The binder covers a patch of short strands and loops on a bacterial-type DNA primase from Eubacteriales, a surface rich in aromatic and histidine side chains. The binder is a nanobody of 112 residues, numbered sequentially along its chain rather than by an antibody convention. All structures and outcomes described here are computed predictions, and none comes from an experiment.

Target sequence: MNLFQNVKYGVNCREAAERYGVSINRQGKALCPFHNDRHPSLYVADDHFYCFACGAHGDVIDFAANFFDLPLYEAAQRLAADFGVDAKPAADKGSS

Starting nanobody: EVQLVESGGGLVQAGGSLRLSCVASGIISDDAALAWYRQPPGNERDWVATIVEDETYYADSVKGRFTVSRDNAKNTLYLQMNSLEPEDTATYYCWDAENRIWGQGTLVTVSS

Backbone model:
């Protein structure tokens, strides 16, 4: 398994968002950190997120990349370190 | 399996109105967020409006002119577009946020 797969399937998107300071209510909604709004407009599921008010969306790696303003590889490394996931680099063969 | 099919697009003159429909061919959760996006020619996809449960949200550029609604009995999402302007010209897509499924789009052209 490579870094992206290990992080995508090993890190819960809701838990990551909460770790980084996003308070998610029982309906899975939160104040969106990507635009300035007082209404909870960010939906955060286990494997993806979506903002109703600005349209931002993606998986947990996309969340971290946008949240920390990082390239995807570095965002995945950050998540792997924060959540104790194996941080192997992407496979060199490029098979999928 | 859910599939989304948009309809109702066409050519309309500035100031006119159109009503878009998005019919789902499968079961959509009552609490699923359903949204309209649009992609103007040569530009990126822009968010337009969302309905989730009984709440509606709109991009600033369409607020007051567009109304999103849903009919759960018909598995249909609607977008009523009033006071259309040439910059509203785009392919309009409906989107199911939970299943991450897009429709194929319906073209709206607003002539000046």
């Amino acid at each position: 398994m490579n870094l992206f797969q290990n992080v995508k399937y090993g890190v819960n998107c809701r838990e990551a968002a909460e770790r980084y300071g996003v308070s998610i209510n029982r309906q899975g909604k939160a104040l969106c950190p990507f635009h300035n709004d007082r209404h909870p407009s960010l939906y955060v599921a286990d494997d993806h997120f979506y903002c109703f008010a600005c349209g931002a969306h993606g998986d947990v790696i996309d969340f971290a990349a946008n949240f920390f303003d990082l390239p995807l590889y570095e965002a995945a490394q950050r998540l792997a370190a924060d959540f104790g996931v194996d941080a192997k680099p992407a496979a060199d063969k490029g098979s999928s | 399996e859910v599939q989304l099919v948009e309809s109702g697009g066409g050519l309309v003159q500035a100031g006119g109105s159109l009503r878009l429909s998005c019919v789902a061919s499968g079961i959509i959760s009552d609490d699923a967020a359903l949204a309209w996006y649009r992609q103007p020619p040569g530009n990126e996809r822009d968010w337009v409006a969302t309905i989730v449960e009984d709440e509606t949200y709109y991009a600033d550029s369409v607020k007051g002119r567009f109304t999103v609604s849903r009919d759960n009995a018909k598995n249909t999402l609607y977008l009523q577009m009033n006071s259309l302007e040439p910059e509203d010209t785009a392919t309009y897509y409906c989107w199911d946020a939970e299943n991450r499924i897009w429709g194929q789009g319906t073209l709206v052209t607003v002539s000046s």

At the outset, the nanobody's A33, W47, T50, V52 and Y57 gather around target F52. Its CDR3 loop reaches target D47, H48, Y50 and H57, while framework Y37 rests against target G55. This design is the first lead.

## Variant 1: position 52

Replacing V with G at position 52, in CDR2, is predicted to destabilize the complex. The valine lies against target F52, and with glycine the model finds no reliable binding arrangement. Losing the side chain probably uncovers part of that ring and may also loosen the loop. The starting design remains the lead.

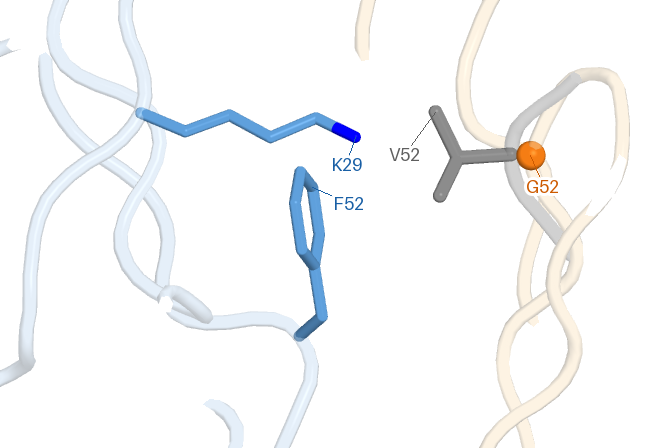
V to G at position 52, overlaid on the earlier pose near target K29 and F52, with the old side chain gray, the new residue orange and the target's residues blue. Here and below, any dashes link polar atoms that lie close in one sampled model; a bond that most other predictions lack is treated as absent in the text.

## Variant 2: position 50

With T to S at position 50, also in CDR2, predicted binding is improved. Both residues touch target F52 and hydrogen bond to its backbone, so the contacts alone do not explain the gain. Serine keeps the hydroxyl and sheds a methyl group, which may ease a tight fit. This variant becomes the current lead.

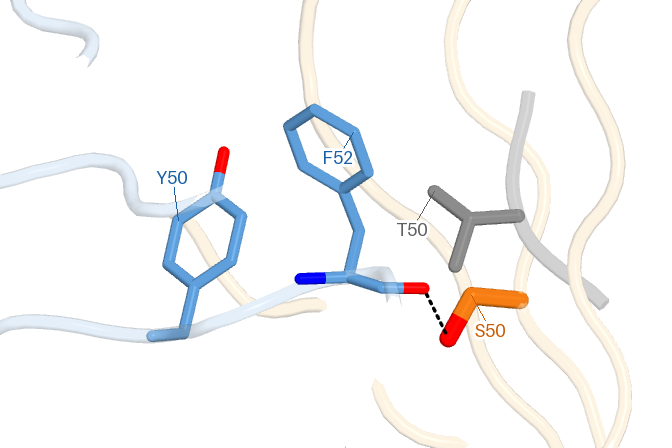
T to S at position 50, beside target Y50 and F52.

## Variant 3: position 50

Changing S to I at position 50 ranks far worse. The serine's hydrogen bond to the backbone of target F52 gives way to a complex that cannot be placed with confidence. Isoleucine is bulkier and has no hydroxyl, and either feature could be responsible. Serine stays.

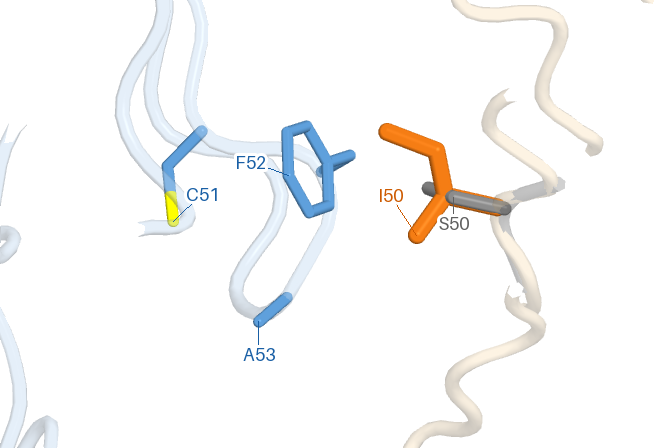
S to I at position 50, overlaid on the earlier pose with target C51, F52 and A53.

## Variant 4: position 57

Predicted affinity is lower after Y to G at position 57 of CDR2. In the current lead, this tyrosine covers target F52 and A53, whereas the glycine variant has no dependable pose. The broad ring likely shields these nonpolar side chains from water, which glycine cannot do. The lead keeps its tyrosine.

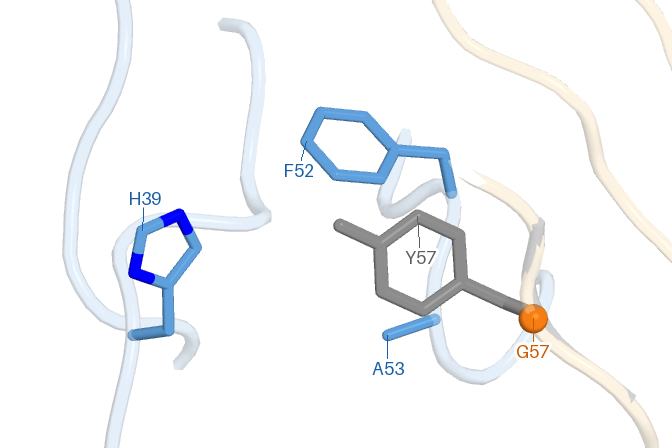
Y to G at position 57, overlaid on the earlier pose with target H39, F52 and A53.

## Variant 5: position 33

In CDR1, A to Y at position 33 is predicted to destabilize the complex severely. The alanine now tucks against target Y50, and with tyrosine the docking becomes uncertain. A plausible reading is that this spot has room for a methyl group but not a ring. Alanine is retained.

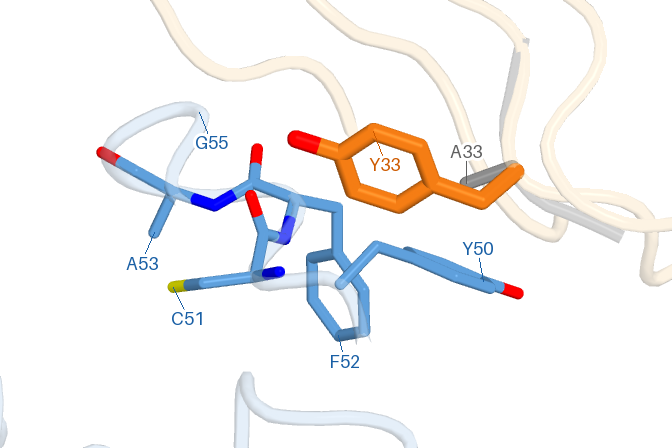
A to Y at position 33, overlaid on the earlier pose with target Y50, C51, F52, A53 and G55.

## Variant 6: position 50

For S to A at position 50, predicted binding is sharply reduced. Alanine has no hydroxyl to offer the backbone of target F52, and no convincing pose emerges. Since alanine is small, crowding is an unlikely cause. Across serine, threonine, isoleucine and alanine, the hydroxyl appears to be what matters most, and S50 stays in the lead.

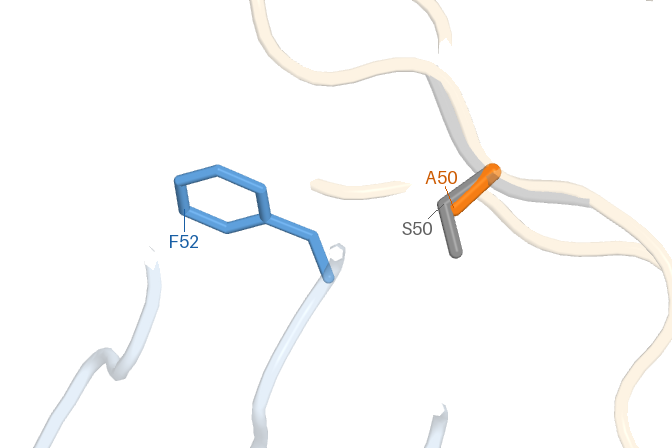
S to A at position 50, overlaid on the earlier pose beside target F52.

## Variant 7: position 57

The replacement Y to R at position 57 ranks much worse. Tyrosine's packing against target F52 and A53 is exchanged for an unresolved binding mode. Arginine is large, but also flexible and charged. Together with the glycine result, this suggests that the site needs a flat, largely nonpolar surface, and that size alone is not enough. The lead is unchanged.

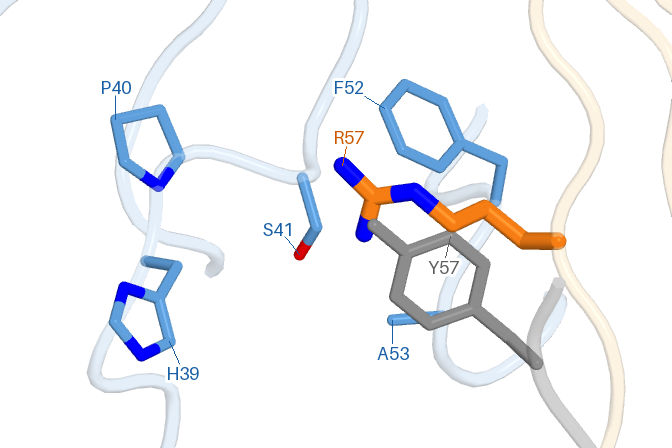
Y to R at position 57, with target H39, P40, S41, F52 and A53.

## Variant 8: position 97

In CDR3, A to Y at position 97 is predicted to stabilize the complex greatly. Alanine touches only target Y50, while tyrosine reaches both Y50 and F52. Next door, binder E98 gains a hydrogen bond to target Y50. The new ring seems to fill space between the target's aromatic side chains, and it may help position its neighbor. This variant takes over as the current lead.

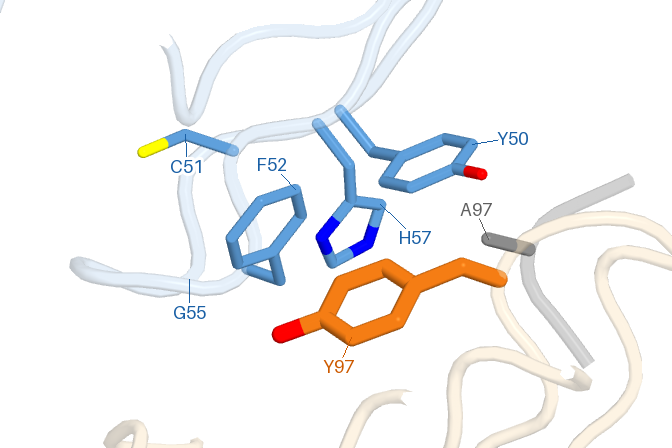
A to Y at position 97, among target Y50, C51, F52, G55 and H57.

## Variant 9: positions 52 and 99

Combining V to Y at position 52 in CDR2 with N to R at position 99 in CDR3 gives higher predicted affinity. Tyrosine sits against target F52, as valine does, and may offer it a broader face. Neither residue at binder position 99 makes a persistent contact with the target. Because the replacements arrive together, the gain cannot be assigned to either. Both are carried forward.

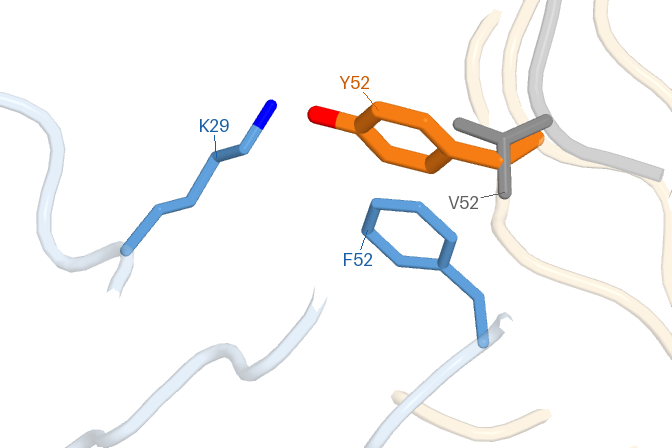
V to Y at position 52, with target K29 and F52.

## Variant 10: position 97

Predicted binding is greatly reduced by Y to I at position 97. In the current lead, the tyrosine spans target Y50, F52, G55 and H57, but isoleucine reaches only Y50. Binder Y52 picks up contact with target K29, and binder R100 forms a salt bridge with target D47, yet these do not compensate. Hydrophobicity without the ring's reach appears insufficient, so tyrosine stays.

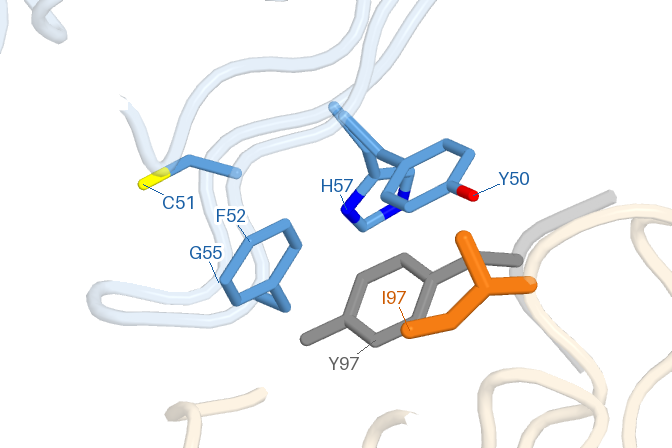
Y to I at position 97, among target Y50, C51, F52, G55 and H57.

## Variant 11: position 52

With Y to I at position 52, the design ranks far worse. The tyrosine rests on target F52, and the isoleucine variant settles into no trustworthy pose. An aromatic ring may suit this neighbor better, but the similarly branched valine supported a pose in earlier designs, so the size of the loss is not readily explained. The replacement is dropped.

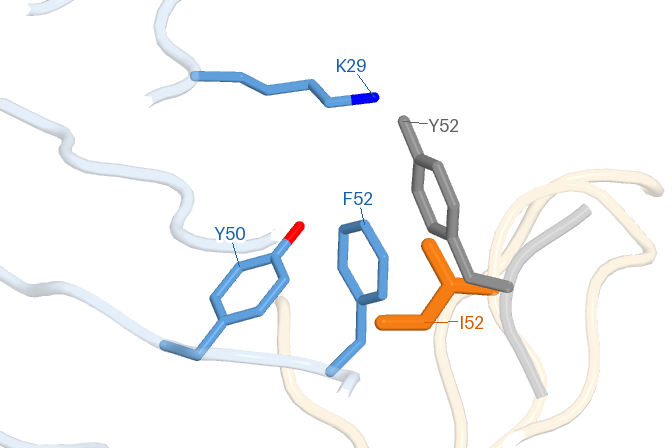
Y to I at position 52, overlaid on the earlier pose with target K29, Y50 and F52.

## Variant 12: position 29

After S to D at position 29 in CDR1, predicted binding is essentially unchanged. Neither side chain holds a lasting contact with the target, so the added negative charge probably faces solvent. The current lead stands.

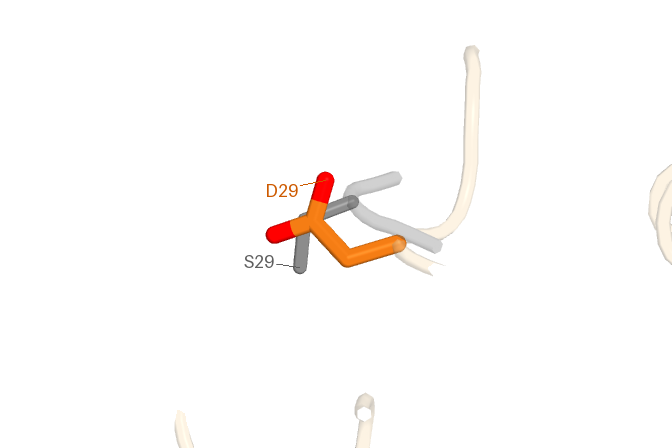
S to D at position 29, with no target residue close enough to draw.

## Variant 13: position 97

Substituting Y to R at position 97 gives much lower predicted affinity. Tyrosine's contacts with target Y50, F52, G55 and H57 are replaced by a pose too uncertain to interpret. Arginine has length, but its charge may be costly to bury here. Tyrosine outranks alanine, isoleucine and arginine at this position, which points to a need for a broad, rigid ring, and it is kept.

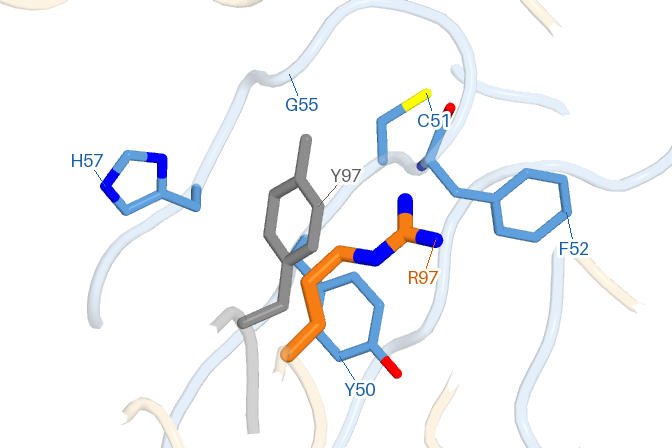
Y to R at position 97, among target Y50, C51, F52, G55 and H57.

## Variant 14: position 100

The CDR3 replacement R to K at position 100 is predicted to destabilize the complex markedly. Arginine leans on target H48, which lysine only grazes. Both are positively charged, so the difference probably lies in arginine's reach and its flat guanidinium group, which can lie against a histidine ring. Arginine remains.

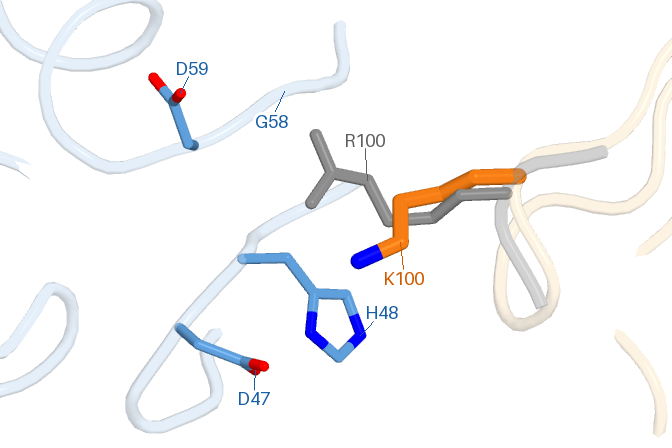
R to K at position 100, with target D47, H48, G58 and D59.

## Variant 15: positions 31 and 32

Pairing D to T at position 31 with A to D at position 32, both in CDR1, ranks about the same. Neither position engages the target steadily, before or after. A hydrogen bond appears between binder Y52 and target K29, but it brings no clear predicted benefit. The pair is not adopted.

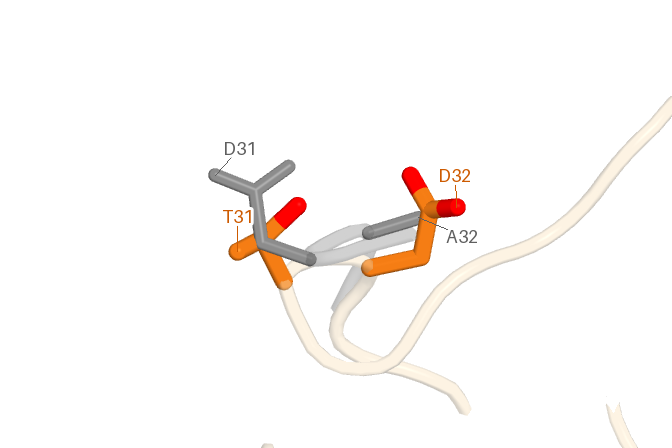
D to T at position 31 and A to D at position 32, with no target residue near enough to show.

## Variant 16: position 98

E to N at position 98 in CDR3 leaves predicted affinity about level. Glutamate hydrogen bonds to target H48 and Y50 and also packs against Y50. Asparagine keeps both interactions with Y50 and loses the bond to H48, suggesting that neither that bond nor the negative charge is essential. The lead retains glutamate.

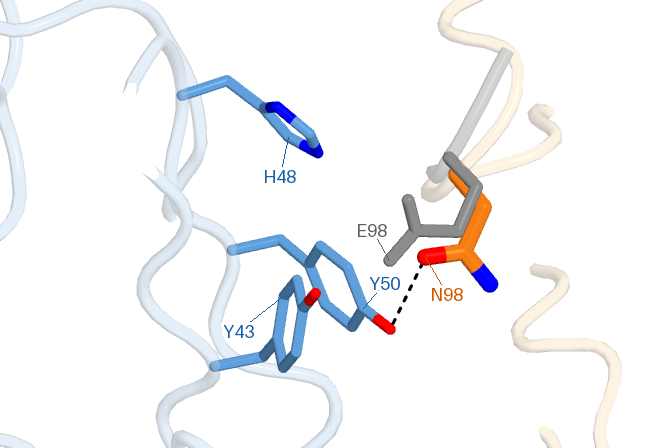
E to N at position 98, with target Y43, H48 and Y50.

## Variant 17: positions 29 and 31

Together, S to D at position 29 and D to T at position 31 make little difference to predicted binding. Old and new residues alike lack stable contacts with the target, consistent with this stretch of CDR1 lying outside the interface. Neither replacement is kept.

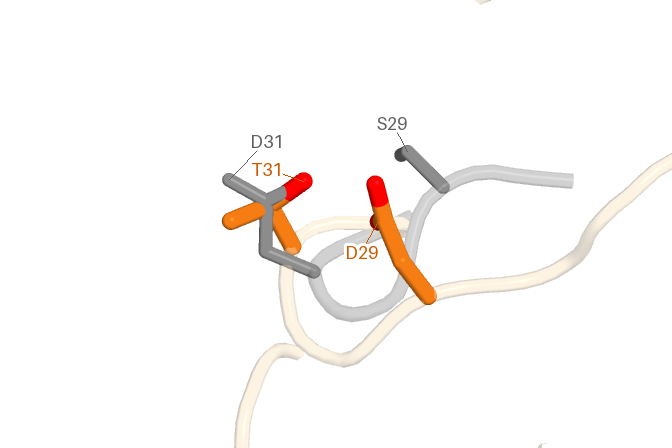
S to D at position 29 and D to T at position 31, with the old binder overlaid on the new pose and no target residue close enough to draw.

## The resulting design

The best design overall is variant 9, which ranks far better than the start and has a confidently predicted interface. It carries T to S at position 50, V to Y at position 52, A to Y at position 97 and N to R at position 99.

Final nanobody: EVQLVESGGGLVQAGGSLRLSCVASGIISDDAALAWYRQPPGNERDWVASIYEDETYYADSVKGRFTVSRDNAKNTLYLQMNSLEPEDTATYYCWDYERRIWGQGTLVTVSS

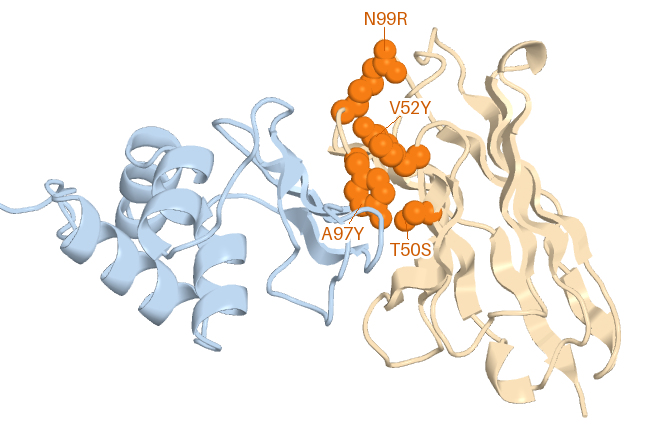
The whole final complex, with the target pale blue, the binder pale orange and the side chains that differ from the start as orange spheres.

## What this target wants

The predictions favor a binder that surrounds target F52 with tyrosines at positions 52, 57 and 97, although the gain from Y52 was never separated from R99. Binder Y97 gives the clearest benefit, also reaching target Y50, G55 and H57. Binder position 50 calls for a small hydroxyl side chain, preferably serine, to meet the backbone of target F52. Position 33 favors alanine over a bulky ring, position 100 favors arginine against target H48, and position 98 accepts either glutamate or asparagine as a hydrogen bond partner for target Y50.

Binder Y37, W47, W95 and W102 complete the modelled interface along target A53, C54, G55 and H57, but they were never varied. Binder positions 29, 31 and 32 tolerate the replacements tried, with no evident gain. The predictions argue against glycine or isoleucine at binder position 52, glycine or arginine at 57, isoleucine or arginine at 97, lysine at 100, a large side chain at 33, and loss of the hydroxyl at 50.